Student: The target is a YlxR domain-containing protein: MDPVRTCIGCRSRAPRSSLLRVVAQQSRVLADTSAVLPGRGAWLHPTLECLRLAQRRRAFGRALRVTGELDTSDLENRLNG

The starting antibody Fv, numbered sequentially along each chain, is: VH: DVQLQESGPGLVKPSQSLSLTCSVTGYSITGLYNWNWIRQFPGNKLEWMGYIAYDGSTKYNPSLKNRVSITRDTSKNQFFLKLNSVTAEDTARYYCTRRAYDTSYWGQGTLVTVSA VL: DIVMTQSQKFMSTSVGDRVSITCKASQNINDLLAWYQQKPGQSPKLLIYSATSRATGVPDRFTGSGSGTDFTLTINNMKSEDLADYFCQQVYSKPRTFGAGTKLELK

Predicted starting complex, target first:
Amino acid sequence: MDPVRTCIGCRSRAPRSSLLRVVAQQSRVLADTSAVLPGRGAWLHPTLECLRLAQRRRAFGRALRVTGELDTSDLENRLNG
Amino acid sequence: DVQLQESGPGLVKPSQSLSLTCSVTGYSITGLYNWNWIRQFPGNKLEWMGYIAYDGSTKYNPSLKNRVSITRDTSKNQFFLKLNSVTAEDTARYYCTRRAYDTSYWGQGTLVTVSA
Amino acid sequence: DIVMTQSQKFMSTSVGDRVSITCKASQNINDLLAWYQQKPGQSPKLLIYSATSRATGVPDRFTGSGSGTDFTLTINNMKSEDLADYFCQQVYSKPRTFGAGTKLELK
Repeated sequence: MDPVRTCIGCRSRAPRSSLLRVVAQQSRVLADTSAVLPGRGAWLHPTLECLRLAQRRRAFGRALRVTGELDTSDLENRLNG
Repeated sequence: DVQLQESGPGLVKPSQSLSLTCSVTGYSITGLYNWNWIRQFPGNKLEWMGYIAYDGSTKYNPSLKNRVSITRDTSKNQFFLKLNSVTAEDTARYYCTRRAYDTSYWGQGTLVTVSA
Repeated sequence: DIVMTQSQKFMSTSVGDRVSITCKASQNINDLLAWYQQKPGQSPKLLIYSATSRATGVPDRFTGSGSGTDFTLTINNMKSEDLADYFCQQVYSKPRTFGAGTKLELK
């Protein structure tokens, strides 16, 4: 059974297996591809479209419960391959 | 579906400039993503040359020592490679590409020979 | 620059074999590693992204493994259409860099 989660970018519900878990560590947003890293996580379609939507909505700070600026460059690198 | 196609002269003389065009269909080059040039030398070695991003910003491989520039014409959905001061070592097959998380689109590549 | 090393330039194999192609990064790249297949006269085709994930349409006989610095592409039940050059590529940092490639040949 594949649980359903909401993408923080487009806000659509999708199977967890189609989404990338992200966490905040040291003011950075990291991809947690095995869903094993500690802390609050959020779910994102692994596309630049959804990354941009999440950035515009300032969704990372809210979803990950972190104040201040978050560096998304590692995630951008991964999504641009 | 995204398609890329390279075009330009196949023969360039040493010390001159190499200029190539990538024509893109199926996705706007201003939509998102980075639009790359990659070349493949005789012997198969691949070298990432740089990109122009959806917002017009660029990034280049430092190995090219400022000889490279990448520009675009958004009205034609095309982006361009210019490589200055070429030598025989710049002989390669040149590809334009767009990579995403789980997909990679490449043109057919165009062979450019640098010869006197 | 991150150097990607494929220590085997050529590998001789037979139809039906299990083949393992290795790639080593000069520093930790996490799982930000792709594998490409290139057949003669064709452009490279993405096989594996994020070290272990198959791109759409790639047969399940292709598996990627590894993380950090040591990576392996394994082809189970080798088929004649799998004869090609195979390249690893890191997508951890810029400039993006590739291994020099491994060519699979028939014995």

Tutor: Every structure and binding outcome here is a prediction from a modeled interface, not a measurement.

Student: The first design swaps light aspartate 31 to tyrosine. This CDR-L1 aspartate hydrogen-bonds to target Thr33 and forms a salt bridge with target Arg78. Is predicted binding tighter or looser?

Tutor: Far looser, with no reliable pose. Losing the negative charge opposite Arg78 is the likely cause. The starting design remains our template, the best so far.

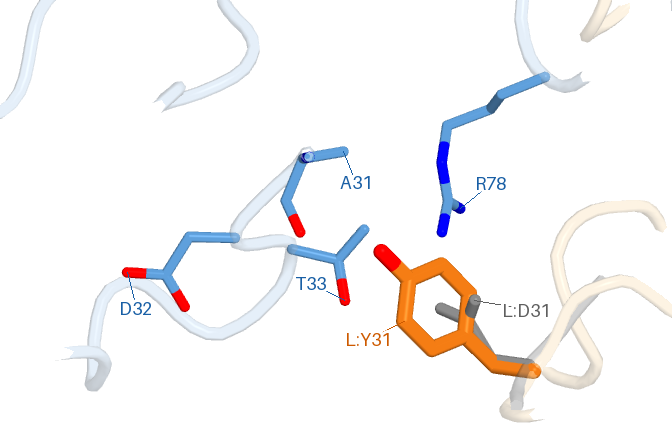
Light aspartate 31 (gray) to tyrosine (orange), overlaid on the earlier pose near target Thr33 and Arg78 (blue). Dashes in these pictures mark polar contacts in a single prediction; the text goes by what most predictions agree on, which may be fewer bonds.

Student: Light arginine 96 to threonine? In CDR-L3, the arginine hydrogen-bonds to target Asn77 and the Gly81 backbone. Stronger or weaker?

Tutor: Neither; it is predicted to be on par with the template, which stays. Threonine makes no lasting contact, so those bonds may be worth less than they appear.

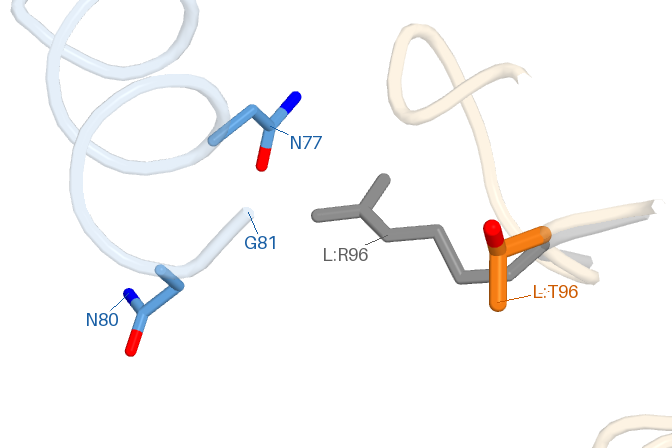
Light arginine 96 to threonine, near target Asn77, Asn80 and Gly81.

Student: Does light aspartate 31 to arginine, replacing the partner of target Thr33 and Arg78, enhance binding?

Tutor: No, it greatly reduces predicted binding, and the pose is uncertain. A positive charge probably repels Arg78, but neutral tyrosine also does badly, so the missing acid may be explanation enough.

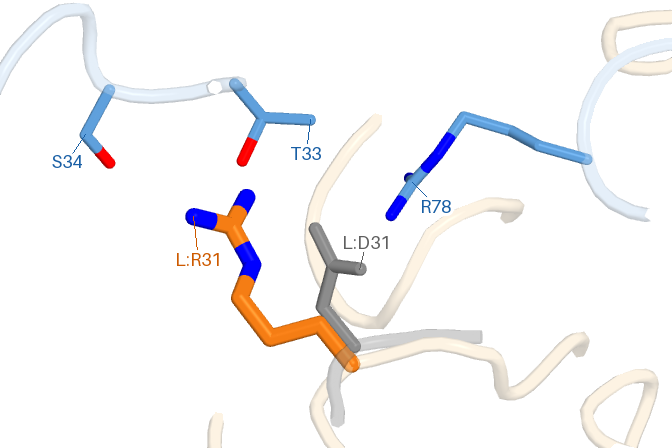
Light aspartate 31 to arginine, overlaid on the earlier pose near target Thr33 and Arg78.

Student: What about heavy alanine 100 to tyrosine with light tyrosine 92 to aspartate? The alanine grazes target Leu79 through Gly81, and light Tyr92 has a backbone hydrogen bond with target Asn77.

Tutor: Predicted binding is far looser, so neither carries forward. Heavy Tyr100 bonds to the target's Pro46 backbone and rests on Thr47, and light Asp92 keeps the backbone bond. Added bulk or charge could be responsible; we cannot separate them.

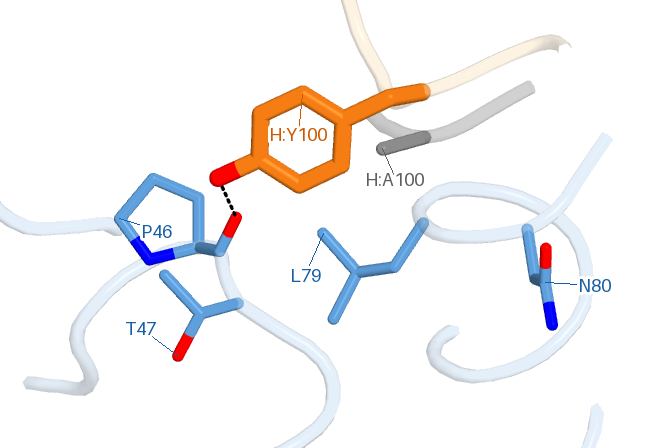
Heavy alanine 100 to tyrosine, near target Pro46, Thr47, Leu79 and Asn80.

Student: Is heavy arginine 99 to threonine stronger or weaker? This CDR-H3 arginine lies against target Asn80 and Gly81.

Tutor: Much weaker, as modeled. Threonine only brushes those residues, suggesting that the end of the target chain favors arginine's reach or charge.

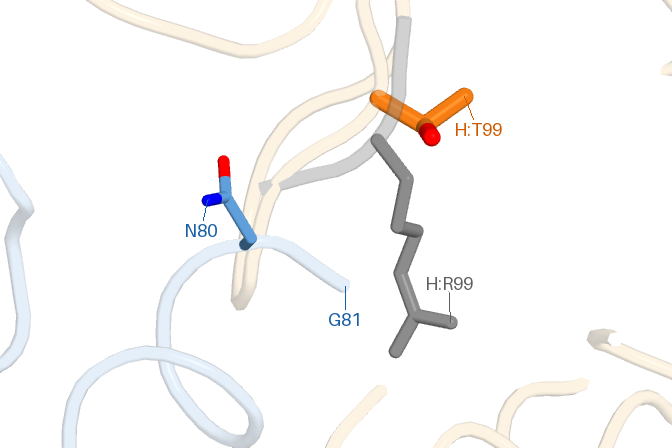
Heavy arginine 99 to threonine, near target Asn80 and Gly81.

Student: Does heavy asparagine 34 to aspartate help when combined with light aspartate 31 to tyrosine? The asparagine skims target Asn80; the light aspartate holds target Thr33 and Arg78.

Tutor: No, predicted binding drops sharply, without a dependable pose. The light swap does that alone, so we learn little about heavy Asp34.

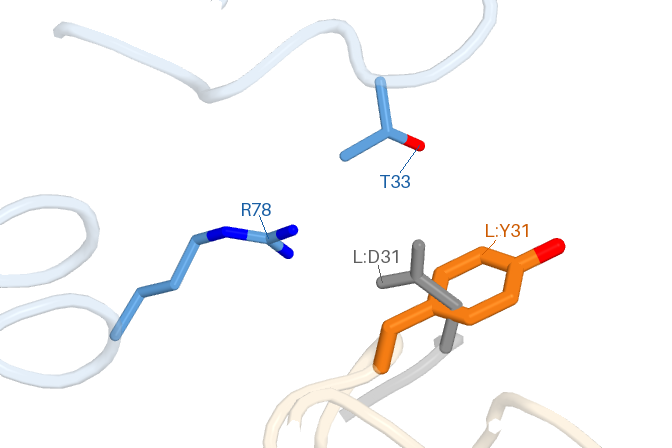
Light aspartate 31 to tyrosine, near target Thr33 and Arg78.

Student: Next is heavy alanine 100 to methionine with heavy tyrosine 101 to serine. The alanine grazes target Leu79 through Gly81. The tyrosine lies against target Pro46, Arg78 and Leu79, bonding backbone to backbone with Leu79. Tighter or looser?

Tutor: Neither; predicted affinity matches the template, which stays. Methionine makes only glancing contact, while serine retains the packing and backbone bond with Leu79. That bond may matter more than the ring.

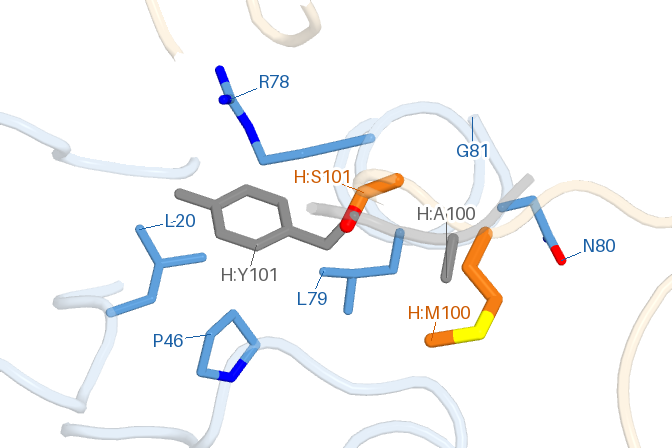
Heavy alanine 100 to methionine and tyrosine 101 to serine, near target Pro46 and Arg78 through Gly81.

Student: Heavy glycine 31 to tyrosine? This CDR-H1 glycine has no consistent target contact. Stronger or weaker?

Tutor: Stronger in the prediction, and it becomes the template. The ring settles against Glu49 on a target helix, heavy Tyr33 gains a bond to the target's Leu48 backbone, and light Val91 gains a backbone bond with target Asn77. Tyrosine probably covers surface that glycine cannot reach.

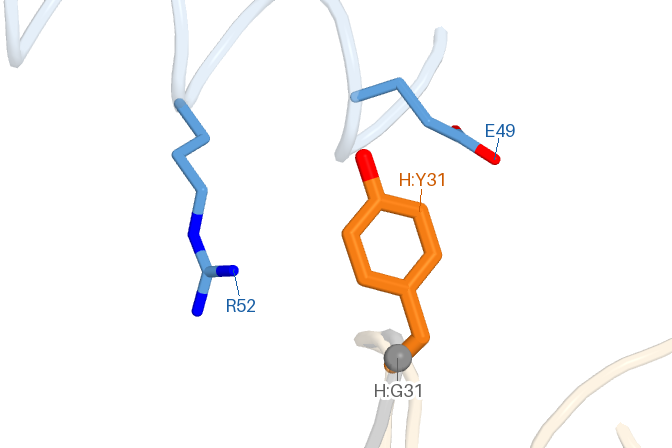
Heavy glycine 31 to tyrosine, near target Glu49 and Arg52.

Student: Does light valine 91 to isoleucine enhance binding? Besides that bond with target Asn77, the valine touches target Gly81.

Tutor: No, predicted binding is essentially unaltered, so valine stays. Isoleucine keeps the Gly81 contact but loses the bond. Heavy Asn34 engages target Asn80 while heavy Tyr33 releases target Glu49, perhaps an even trade.

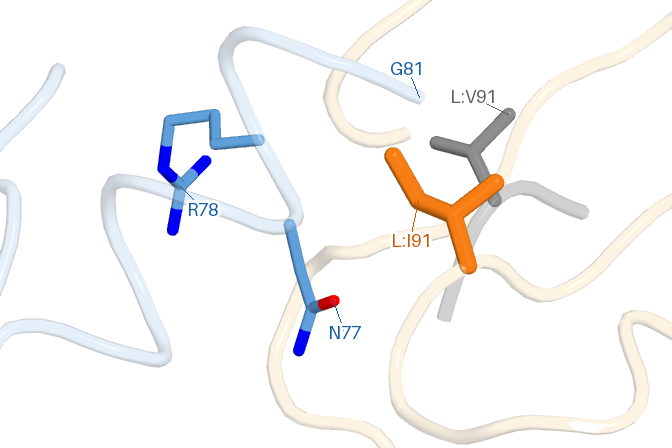
Light valine 91 to isoleucine, near target Asn77, Arg78 and Gly81.

Student: And light valine 91 to isoleucine, beside target Asn77 and Gly81, plus heavy alanine 53 to serine, which has no regular partner in its CDR-H2 position?

Tutor: Predicted affinity matches the template, so neither is kept. Contacts shift as with isoleucine alone, and serine finds no partner, which likely explains why it adds nothing.

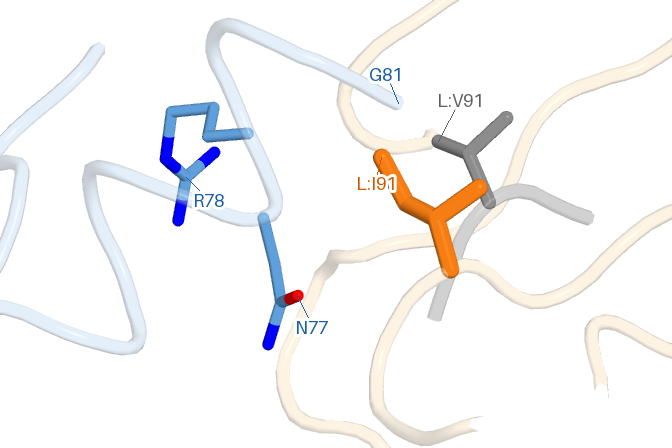
Light valine 91 to isoleucine, beside target Asn77, Arg78 and Gly81.

Student: Now heavy tyrosine 27 to leucine with heavy tyrosine 101 to phenylalanine. The first hydrogen-bonds to target Glu49; the second meets target Pro46, Arg78 and Leu79. Stronger or weaker?

Tutor: About on par in the model, and the template stands. Leucine loses touch with Glu49, while phenylalanine preserves the packing and the Leu79 backbone bond. Both hydroxyls appear dispensable.

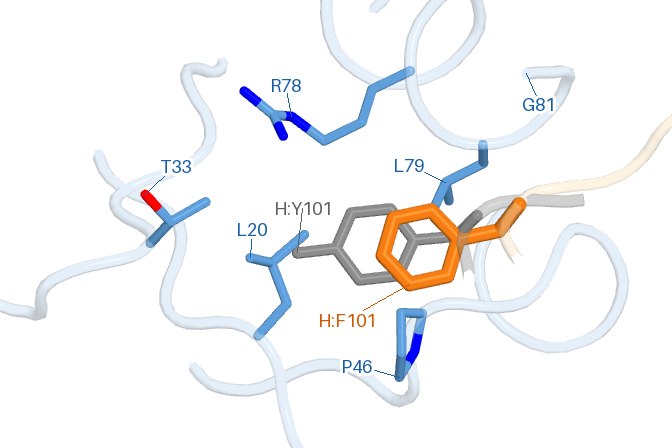
Heavy tyrosine 101 to phenylalanine, near target Pro46, Arg78 and Leu79.

Student: Does heavy tyrosine 31 to aspartate with heavy leucine 32 to arginine enhance binding? The tyrosine rests on target Glu49, and the leucine on target Leu48, Glu49 and Arg52.

Tutor: No, it greatly reduces predicted binding. Arginine touches target Thr47 and forms a salt bridge with Glu49, but aspartate puts a like charge beside that glutamate, and heavy Tyr33 leaves Leu48. Repulsion and lost nonpolar packing plausibly outweigh the bridge, though neither swap is isolated.

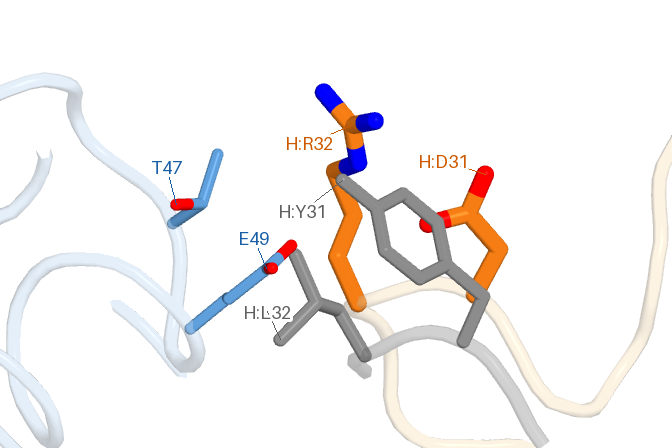
Heavy tyrosine 31 to aspartate and leucine 32 to arginine near target Thr47 and Glu49, with the old binder overlaid on the new pose.

Student: Heavy alanine 100 to glycine, where the alanine just brushes target Leu79 through Gly81: tighter or looser?

Tutor: Neither, by prediction, so the template holds. Glycine also makes little contact. Heavy Leu32 and Asn34 gain backbone bonds with target Asn80, while heavy Tyr27 and Tyr33 lose their bonds to target Glu49. These shifts may cancel.

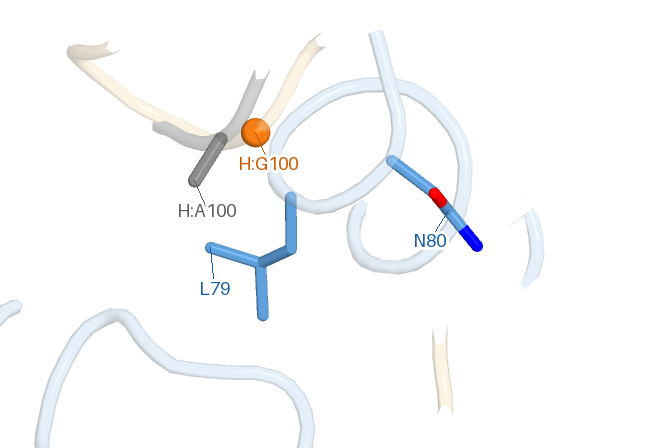
Heavy alanine 100 to glycine, near target Leu79 and Asn80.

Student: Is light arginine 96 to leucine stronger or weaker? The arginine bonds to target Asn77 and Gly81.

Tutor: Predicted to be weaker. Leucine scarcely reaches Gly81, and light Val91 loses its bond with Asn77. Threonine is tolerated on the earlier template, so arginine's lost bonds cannot fully explain this; a greasy side chain may suit this polar spot poorly.

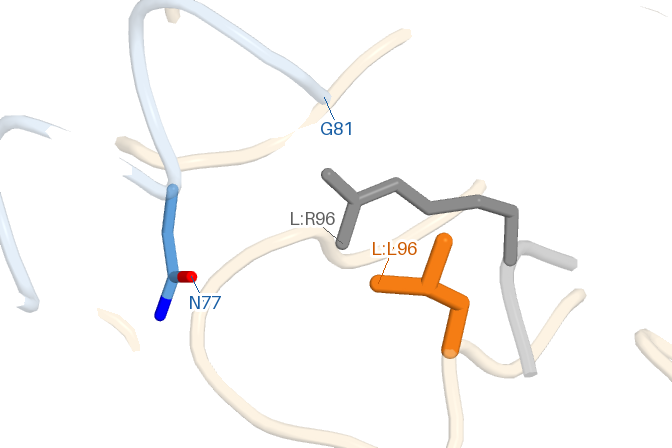
Light arginine 96 to leucine, near target Asn77 and Gly81.

Student: Does heavy tyrosine 54 to aspartate with heavy alanine 100 to glycine enhance binding? The CDR-H2 tyrosine skims target Arg52, and the alanine skims target Leu79 through Gly81.

Tutor: Yes, it enhances predicted binding, and both swaps enter the template. Contacts shift toward target Asn80 as with glycine alone, which brings no gain, so aspartate seems to matter, alone or with glycine. It has no stable contact; longer-range attraction to Arg52 is only a guess.

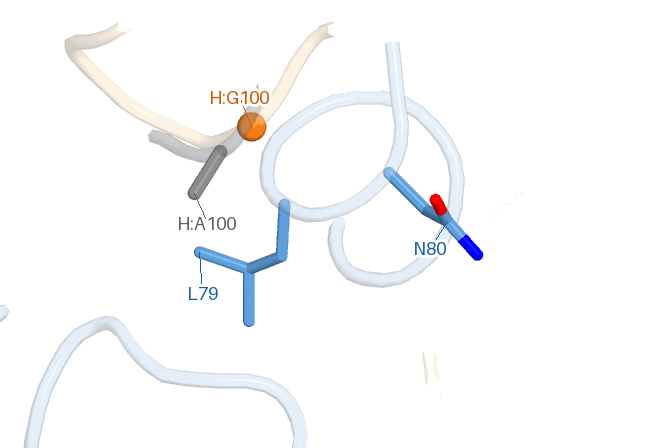
Heavy alanine 100 to glycine, beside target Leu79 and Asn80.

Student: What about heavy tyrosine 33 to aspartate with heavy tyrosine 101 to arginine? The first now rests on target Leu48, the second on target Pro46, Arg78 and Leu79.

Tutor: Far looser, as predicted. Aspartate hardly meets Leu48, while arginine keeps hold of Leu79 and bonds to the Pro46 backbone. Heavy Asp54 gains a salt bridge with target Arg52, but backbone bonds with target Asn80 and Gly81 disappear. Charges probably fit these largely nonpolar sites badly, though either swap could be responsible.

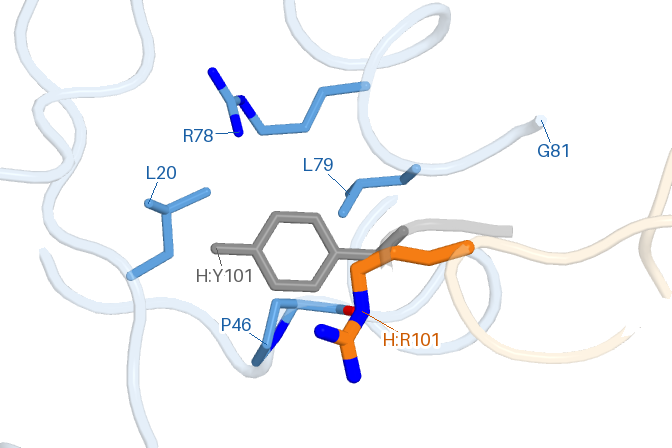
Heavy tyrosine 101 to arginine, near target Pro46, Arg78 and Leu79.

Student: Light leucine 32 to isoleucine with light serine 93 to glycine? The leucine leans on target Arg78, and the serine grazes target Asn77. Stronger or weaker?

Tutor: Neither, in the model, so the template stays. Isoleucine still leans on Arg78, and glycine gives up only a marginal contact, probably at little cost.

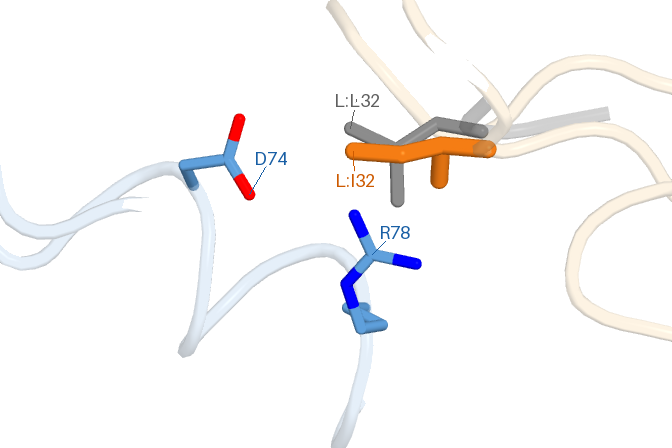
Light leucine 32 to isoleucine, near target Asp74 and Arg78.

Student: Does heavy tyrosine 33 to phenylalanine with light leucine 32 to isoleucine enhance binding? The old residues touch target Leu48 and Arg78, respectively.

Tutor: No, it reduces predicted binding, although those contacts persist. Isoleucine is tolerated in the previous pairing, which casts suspicion on the missing hydroxyl, but the contacts do not explain the loss.

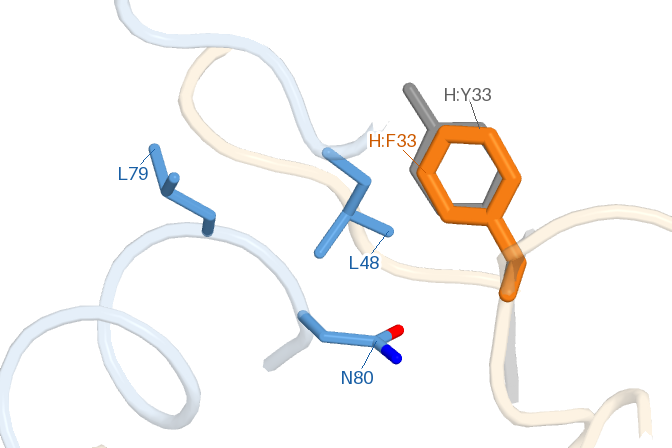
Heavy tyrosine 33 to phenylalanine, near target Leu48, Leu79 and Asn80.

Student: Which design is best overall?

Tutor: The template carrying heavy glycine 31 to tyrosine, tyrosine 54 to aspartate and alanine 100 to glycine. It is predicted to bind far better than the start, with a confidently modeled interface: VH: DVQLQESGPGLVKPSQSLSLTCSVTGYSITYLYNWNWIRQFPGNKLEWMGYIADDGSTKYNPSLKNRVSITRDTSKNQFFLKLNSVTAEDTARYYCTRRGYDTSYWGQGTLVTVSA VL: DIVMTQSQKFMSTSVGDRVSITCKASQNINDLLAWYQQKPGQSPKLLIYSATSRATGVPDRFTGSGSGTDFTLTINNMKSEDLADYFCQQVYSKPRTFGAGTKLELK

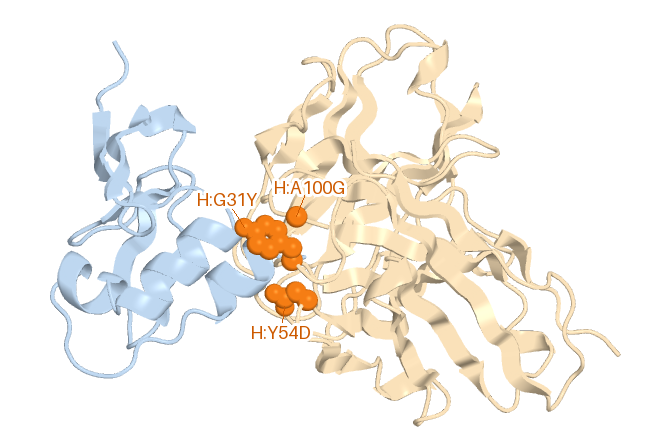
The final complex, with the target pale blue, the binder pale orange and side chains that differ from the start as orange spheres.

Student: So what does this target want from a binder?

Tutor: The predictions favor gripping the end of its chain, Asn77 through Gly81, along with its Leu48 and Glu49 helix. For the chain end, they favor an acid at light 31 facing Arg78, a branched nonpolar residue at light 32, and arginine at heavy 99 against Gly81. Heavy Asn34 holds Asn80, while light Lys94 and Arg96 bond to Asn77. Heavy 101 supplies a backbone bond to Leu79 and seems to accept several neutral side chains.

For the helix, they favor tyrosines at heavy 31 and 33 with leucine between them, plus aspartate at heavy 54 paired with glycine at heavy 100.

They argue against removing the light 31 acid, shortening heavy Arg99 or putting leucine at light 96. Less certainly, since those swaps come in pairs, they disfavor charges at heavy 31 through 33, even when a new salt bridge forms.